Mutations in a helical minibinder against flavodoxin

A tyrosine in a loop of flavodoxin lay at one end of the site examined here, near a loop methionine and aspartate. The rest of the site was largely helical, with a nonpolar patch bordered by two aspartates and an arginine. The target came from an unclassified Marinobacterium, and the binder had 86 residues. All structures and binding outcomes were computed, and none was measured.

Target sequence: MSNLLIAVGTVYGSTIDLAEEAIEVLAAMGHSAEMFMDFQTNQLNSDSILLIMTASTGMGDIPDNLMGFYCDLLDEKPDLKDQRFAIVGLGDSGYDYFNGAARRLNELLLELGAQPVAETLLVDANEHPDPAEPIASWLATFNAY

Starting binder sequence: SSLPERIGKRLTHEDLEVISYRAKQITSDPEFIEAFQEFMRLFRKYESGGLEAVDEEEFNAAYEEFIRQAEKNGLDEEALLQLLNQ

The predicted pose of the binder on its target:
């Protein structure tokens, strides 16, 4: 049993529905999870897994509602060696900067020493009209322990 | 060299995104926000494809409009660059 903190990044709101579905999948697996639209660095803790679920803007940028967290990480540069995390990116391969937000957050968290519990999942809206399915399959890999 | 060229040699689109986000904490002026977004759009093209990827007059005009709007809001070029290091 784990506690997950879900930091949501969204442009049009659709990631919220996917985060709600992820919470239900995690609960069925025996994990608690809560989503946050304004995630703060002071919410991080070693007893929880940070799950970032984020879209990218059309230019591959981090959505505004998640940008504050990203900037705070840049400023504070916390030592995250005891922080577990995973990232789901929601993107469109028709753009030059496919899943740029997820890639940038993954790079920064790794630089700060955070410990991935899975490879970053990059979901392509062009290949998956129902992103919840690949997300649920990927979440099942967290329960291997 | 012009500031757009100096920015392209030293800053990335991601750096400008941070500056833009922090500038929006100081001002909500829609003319400034629009000018910054237009400059960032052209800067991204310039960053990936050089001067051949942009119309140079359009790019310079977008930069000058962005700077003019920033100064109208109390943000000169040095102040904008300092937002990256907060």
């Amino acid at each position: 049993m784990s506690n997950l903190l879900i930091a949501v990044g969204t442009v049009y709101g659709s990631t919220i529905d996917l985060a709600e579905e992820a919470i239900e999948v995690l609960a069925a697996m025996g994990h608690s999870a809560e989503m946050f639209m304004d995630f703060q660095t002071n919410q991080l803790n070693s007893d929880s897994i940070l799950l970032i679920m984020t879209a990218s803007t059309g230019m591959g940028d981090i959505p505004d509602n998640l940008m504050g967290f990203y900037c705070d990480l840049l400023d504070e540069k916390p030592d995250l060696k005891d922080q577990r995390f995973a990232i789901v990116g929601l993107g469109d391969s028709g753009y030059d900067y496919f899943n740029g937000a997820a890639r940038r957050l993954n790079e920064l968290l790794l630089e700060l020493g955070a410990q991935p519990v899975a490879e970053t999942l990059l979901v392509d809206a062009n290949e998956h009209p129902d992103p919840a399915e690949p997300i649920a399959s990927w979440l099942a890999t967290f329960n291997a322990y | 060299s012009s500031l757009p060229e100096r920015i392209g040699k030293r800053l990335t689109h991601e750096d400008l995104e941070v500056i833009s986000y922090r500038a929006k904490q100081i001002t909500s002026d829609p003319e400034f926000i629009e000018a910054f977004q237009e400059f960032m759009r052209l800067f991204r093209k310039y960053e990936s494809g050089g001067l051949e990827a942009v119309d140079e007059e359009e790019f310079n005009a977008a930069y000058e409009e962005f700077i003019r709007q920033a100064e109208k809001n109390g943000l000169d070029e040095e102040a904008l660059l300092q937002l990256l290091n907060q």

The starting binder made most of its contacts through its second helix. Its Glu17, Val18 and Tyr21 covered the target's Met67, with the latter two also reaching Cys71. Around them, binder His13 hydrogen-bonded to target Asp61, and binder Glu17, Arg22 and Lys24 formed salt bridges with target Arg104, Asp75 and Asp64, respectively. From the third helix, binder Arg44 reached the target's loop residues Met59 and Tyr97. Each round mutated the best design so far, termed the reference, and was compared with it.

With H13M, E17K and R22K in round 1, the binder likely ranked far below the reference. It could no longer be placed reliably on the target. Methionine could not reproduce the hydrogen bond from His13 to target Asp61, and lysine at 17 put a positive charge where glutamate had paired with target Arg104. R22K kept the charge facing target Asp75 but shortened its reach. Any of these may have contributed.

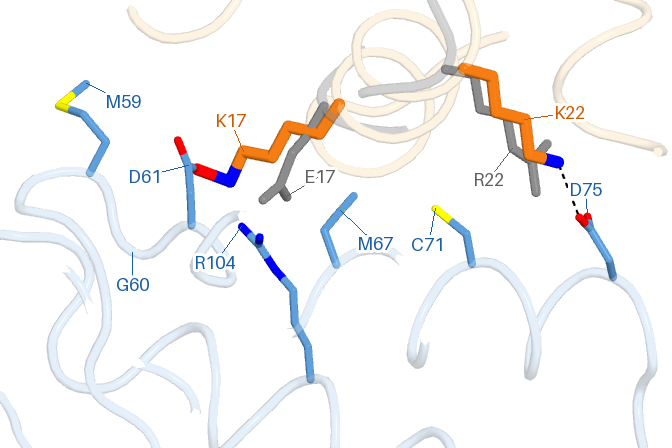
E17K and R22K near target Asp61, Met67, Asp75 and Arg104, with old side chains in gray, new ones in orange and target residues in blue. Throughout, dashed lines are the polar contacts of just the one model drawn; the text goes by what most predictions agree on, which may be fewer bonds.

In round 2, K24D and R44G together were predicted to weaken binding severely. No dependable complex emerged. The first mutation turned a salt bridge with target Asp64 into a likely repulsion. The second removed the side chain that had hydrogen-bonded to the backbone of target Met59 and lain against Tyr97, and glycine also tends to destabilize helices. The two effects could not be separated.

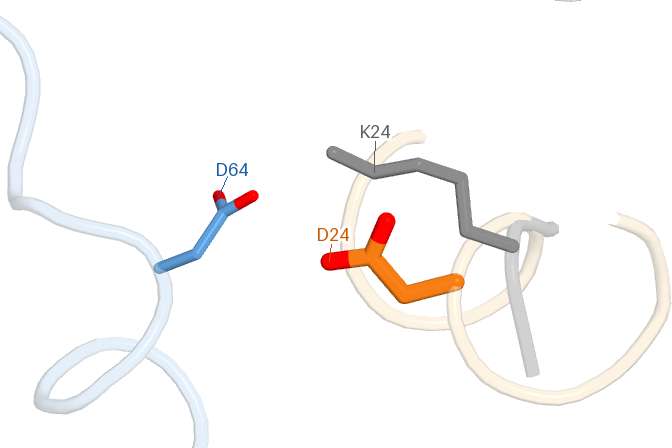
K24D beside target Asp64, with the variant laid onto the earlier design's pose.

The R22A form of the binder, in round 3, was modelled to grip the target far less tightly. Alanine could neither reach target Asp75 nor complement its charge, and the binder's position became uncertain. As the only change, it suggested that the Arg22 salt bridge in the second helix was an important anchor.

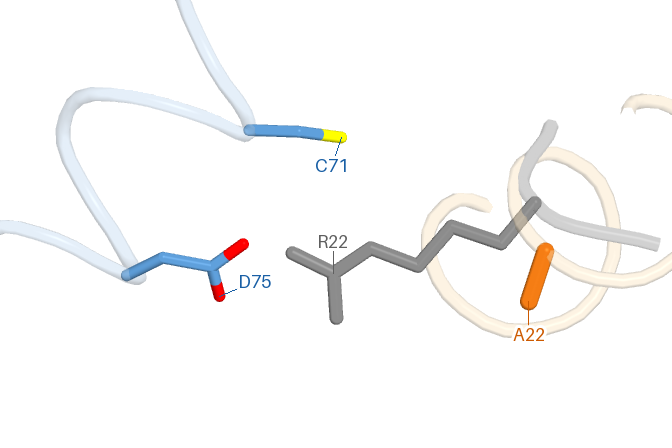
R22A near target Cys71 and Asp75, with the variant superimposed on the earlier design's pose.

In round 4, the model suggested that R44W left affinity about where it was. Tryptophan gave up the hydrogen bond to the backbone of target Met59, but kept contact with Met59 and Tyr97 and also touched Asp96. Its broad ring may have compensated for the lost bond, and a positive charge appeared dispensable here. The mutation was not adopted.

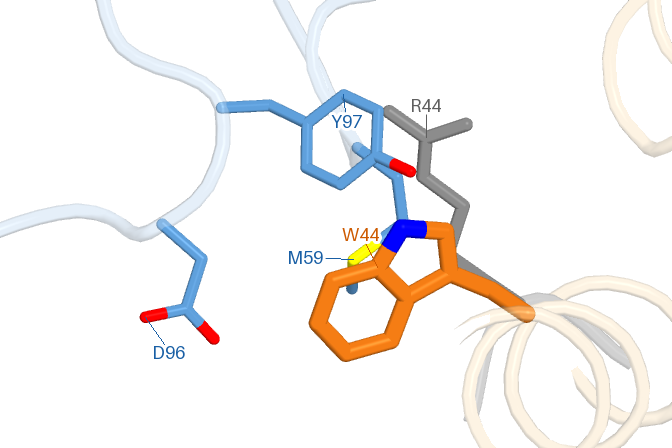
R44W with target Met59, Asp96 and Tyr97.

R22L, in round 5, seemed to hurt predicted binding badly. Leucine is larger than alanine and well suited to a helix, yet it too gave no trustworthy binding mode. Nonpolar bulk apparently could not replace the pairing of arginine with target Asp75.

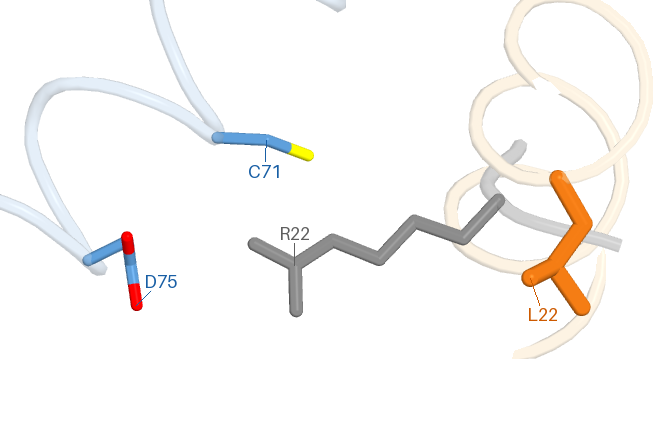
R22L near target Cys71 and Asp75.

The predicted affinity conferred by H13Y and M40R in round 6 exceeded that of the reference. Tyr13 kept the hydrogen bond and packing that histidine had made with target Asp61. In the third helix, Met40 had only grazed target Met59 and Asp61, whereas Arg40 formed a salt bridge with Asp61. Binder Ser48 also gained a hydrogen bond to target Tyr97. The new charge pair was a plausible source of the gain, but neither mutation was tested alone. Both were carried forward in the new reference.

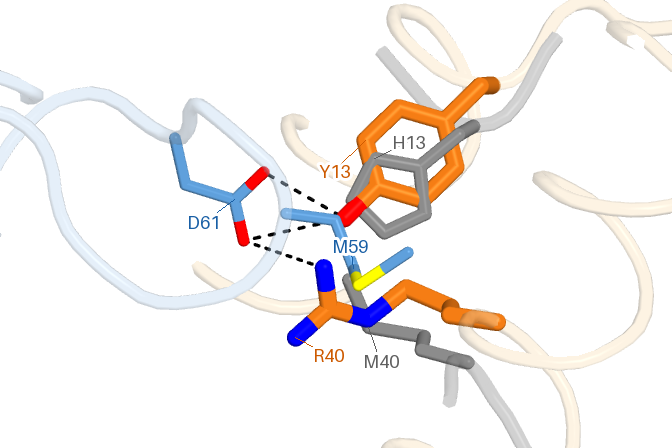
H13Y and M40R with target Met59 and Asp61.

With Y13K, E14W and Q86S in round 7, the binder was expected to rank well below the reference, a large loss. Its placement was unresolved. Lysine removed the ring that had rested on target Asp61, and tryptophan replaced an acidic side chain lying against target Arg104 with a bulky neutral one. Gln86, at the binder's C-terminus, had scarcely reached target Asp75, so the two helical mutations were the likelier causes.

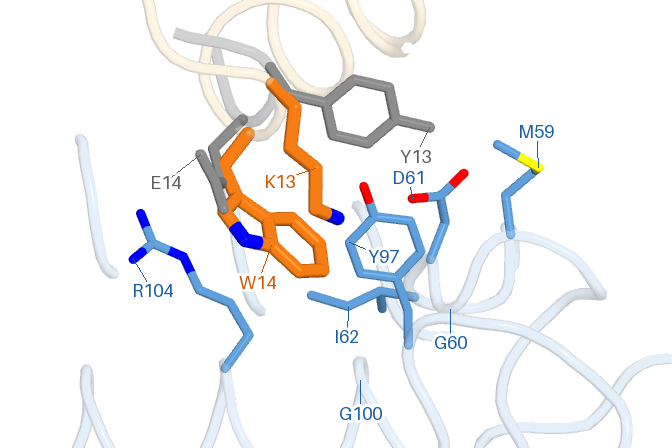
E14W and Y13K near target Met59, Asp61, Tyr97 and Arg104.

In round 8, Y13L, Y21V and K24F sharply weakened predicted binding. The calculation did not settle on a convincing complex. Leucine could not hydrogen-bond to target Asp61, and phenylalanine could not form a salt bridge with Asp64. Valine was too short to span target Asp64, Met67, Gly68 and Cys71 as Tyr21 had. With several contacts disturbed together, no one mutation could be blamed.

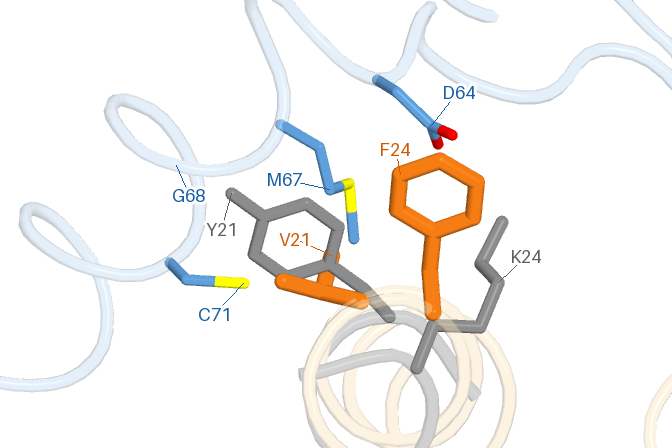
Y21V and K24F near target Asp64, Met67, Gly68 and Cys71, with the variant laid onto the earlier design's pose.

The E17M form, in round 9, was computed to grip the target more tightly. Glu17 had made a salt bridge with target Arg104 and a hydrogen bond to the backbone of Ile62, but had also sat close to the like-charged Asp61. Methionine gave up both polar bonds and nestled against target Asp61, Met67, Tyr70 and Arg104. Binder Glu14 took over the salt bridge with Arg104 and reached Leu74, binder Tyr13 gained contact with Met59, and the Ser48 hydrogen bond to Tyr97 disappeared. A flexible, neutral side chain probably suited this partly nonpolar spot while relieving repulsion from Asp61. This variant became the reference.

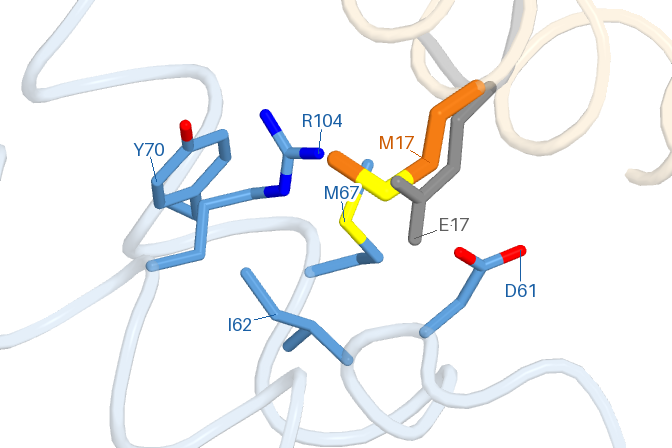
E17M among target Asp61, Ile62, Met67, Tyr70 and Arg104.

In round 10, the model suggested that S48H left affinity essentially as before. Serine in the third helix had been at the fringe of target Tyr97, and the larger histidine rested against it. That added contact brought no clear advantage, and the reference was unchanged.

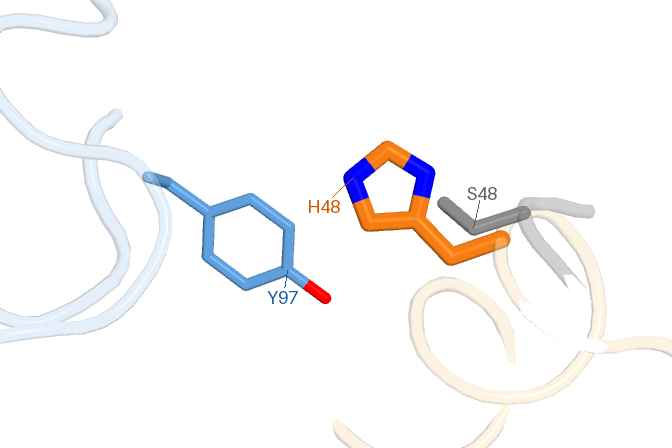
S48H beside target Tyr97.

E14K with Y21I, in round 11, appeared very damaging to predicted binding. No reliable arrangement of the two proteins was found. Glu14 had hydrogen-bonded to target Tyr70 and paired with Arg104, which lysine would be expected to repel. Isoleucine, short and branched, lacked the flat face that Tyr21 laid over target Met67, Gly68 and Cys71. Either change could have accounted for the loss.

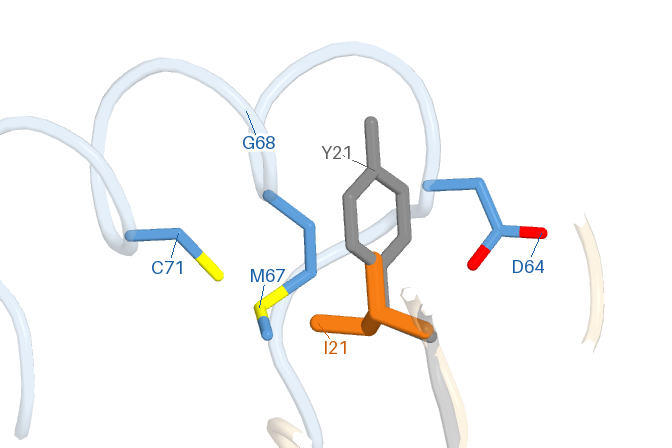
Y21I near target Asp64, Met67, Gly68 and Cys71, with the variant placed in the earlier design's pose.

The computed affinity conferred by Q37L and K45Y in round 12 roughly equalled that of the reference. Leu37 touched target Met59 as glutamine had. Lys45 had hardly met target Tyr97, whereas Tyr45 leaned on it and hydrogen-bonded to Asp96. Binder Arg44 and Ser48 also gained hydrogen bonds to Tyr97, the former involving the backbone. The contacts did not explain why these additions brought no benefit, and neither mutation was kept.

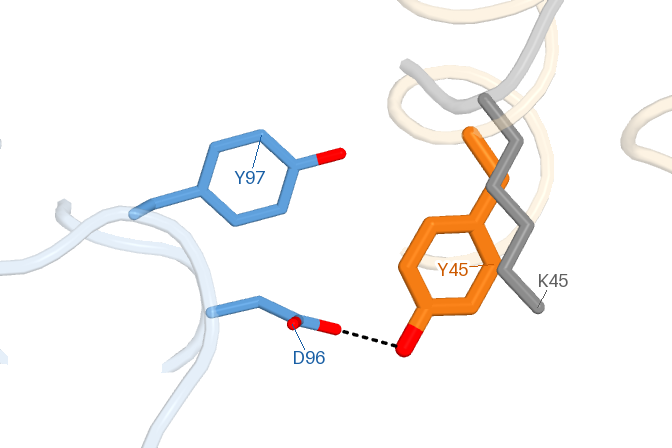
K45Y with target Asp96 and Tyr97.

With Y13H, V18K and R44F in round 13, the binder likely ranked far beneath the reference. His13 still touched target Met59 but lost Asp61, hydrogen-bonding to Arg104 instead, and the salt bridge from binder Glu14 to Arg104 disappeared. Lys18 kept valine's contact with target Cys71 and extended to Leu74, bringing a charge onto a nonpolar surface. Phe44 retained only Tyr97, losing arginine's bonds to the Met59 backbone and Asp61. Since tryptophan had been tolerated at 44, the charge at 18 and the reduced hold on Asp61 were plausible causes, though neither was isolated.

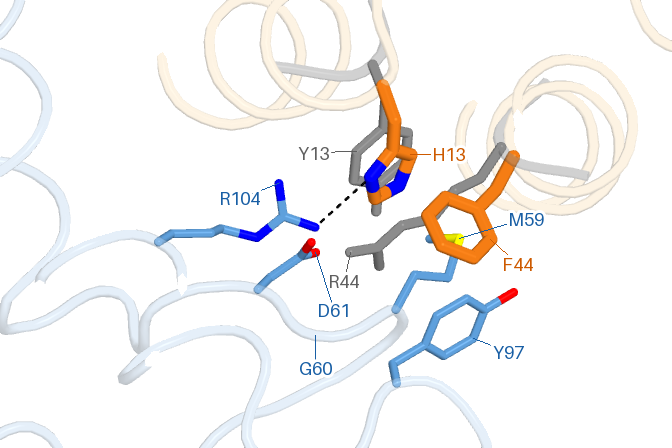
R44F and Y13H near target Met59, Asp61, Tyr97 and Arg104.

In round 14, Y21M was predicted to weaken binding greatly. The binder had no well-defined position once Tyr21 was gone from target Asp64, Met67, Gly68 and Cys71. A glycine leaves a shallow hollow on a helix that a flat ring can cover. Methionine's poor result, consistent with the valine and isoleucine variants, suggested that nonpolar character alone was insufficient there.

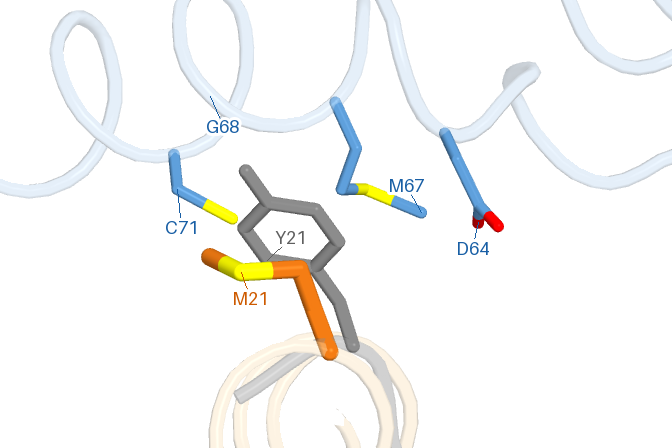
Y21M near target Asp64, Met67, Gly68 and Cys71.

The V18G form, in round 15, was expected to hold the target much less tightly. Valine had rested on target Cys71, and without it the modelled complex was unreliable. Glycine may have both left a gap in the nonpolar contact and loosened the binder's second helix.

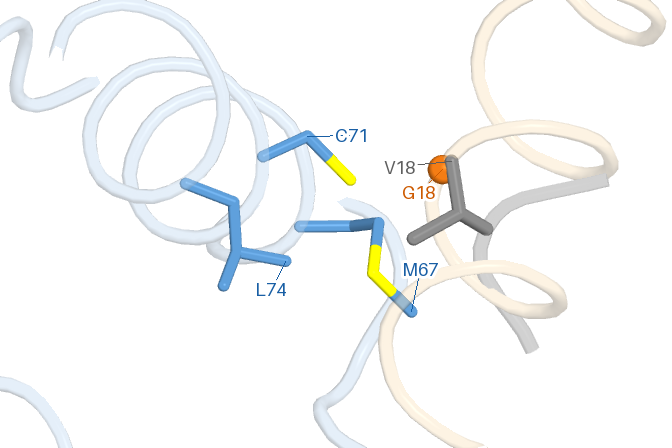
V18G near target Met67, Cys71 and Leu74.

In round 16, the model suggested that V18P, R40Q and R44H left affinity far lower than before. No credible binding mode remained. Proline at the Cys71 contact was liable to distort the second helix, while glutamine and histidine replaced both arginines that had paired with target Asp61. Helix strain and lost charge pairing could not be distinguished.

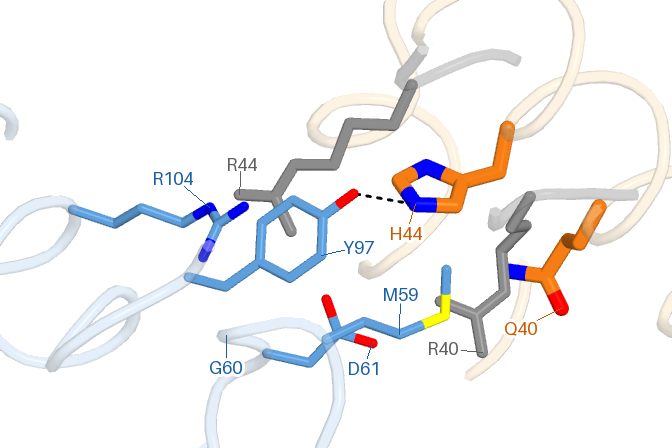
R44H and R40Q near target Met59, Asp61, Tyr97 and Arg104.

Q37D, R44L and S48H, in round 17, seemed to help predicted binding. Asp37 largely withdrew from target Met59, and His48 lay against Tyr97. Leu44 packed against Met59 and Tyr97, giving up arginine's backbone hydrogen bond and its salt bridge with Asp61, but also removing a positive charge near target Arg104. Binder Tyr13 shifted from Met59 to Arg104, and Glu14 lost its salt bridge. Nonpolar packing with less repulsion may explain the gain, with Arg40 still serving Asp61. S48H alone had been neutral, but the contributions within this combination were unresolved. All three mutations entered the reference.

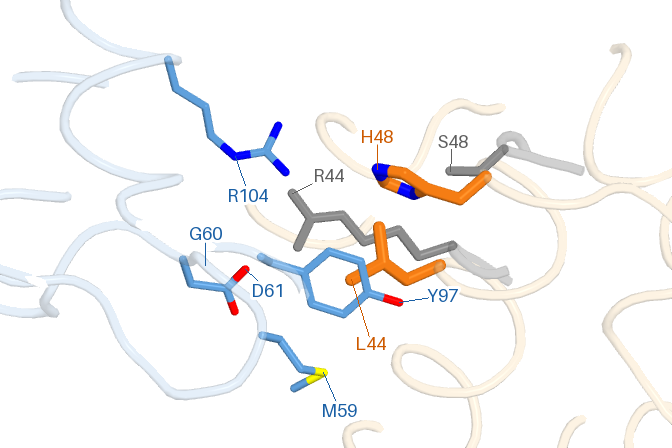
R44L and S48H with target Met59, Asp61, Tyr97 and Arg104.

The predicted affinity conferred by G8A in round 18 was about equal to that of the reference. Neither glycine nor alanine at this position in the first helix made a lasting contact with the target. The mutation was not retained.

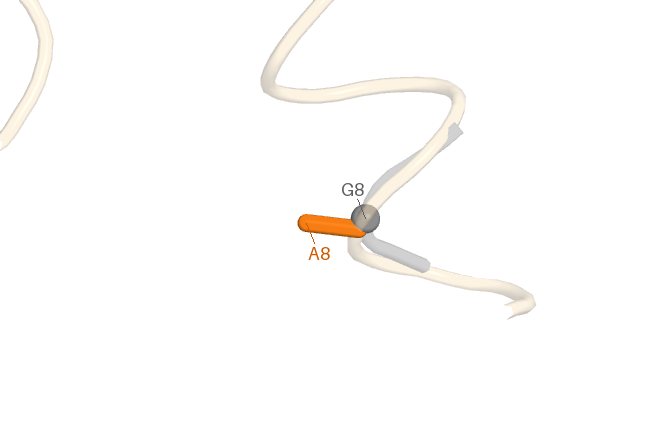
G8A, with no target residue close enough to be drawn.

The best design overall was that of round 17, carrying H13Y, E17M, Q37D, M40R, R44L and S48H. It was predicted to bind far better than the starting design, with a confidently modelled interface.

Final binder sequence: SSLPERIGKRLTYEDLMVISYRAKQITSDPEFIEAFDEFRRLFLKYEHGGLEAVDEEEFNAAYEEFIRQAEKNGLDEEALLQLLNQ

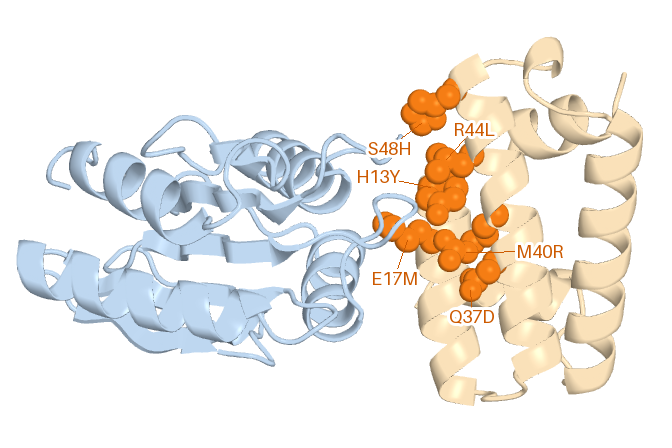
The whole final complex, with the target in pale blue, the binder in pale orange and side chains that differ from the start as orange spheres.

The predictions favored a nonpolar center on the binder's second helix, with a flexible methionine at 17 against target Met67 and Tyr70, valine at 18 on Cys71, and a tyrosine ring at 21 over Gly68. Around this center, they favored partners for the target's aspartates: Arg22 for Asp75, Lys24 for Asp64, and Tyr13 with Arg40 for Asp61. The best design also kept binder Glu14 hydrogen-bonded to target Tyr70, and met the loop residues Met59 and Tyr97 with Leu44, joined on Tyr97 by His48. Single mutations supported positions 17, 18, 21 and 22 most directly, whereas the other preferences rested mainly on combinations.

The predictions disfavored nonpolar replacements for Arg22, loss of the ring at 21 and glycine at 18. Less certainly, they argued against proline or lysine at 18, lysine at 14 or 17 near target Arg104, and an acid at 24 facing Asp64. Adding contacts around target Tyr97 was not in itself enough to improve predicted binding.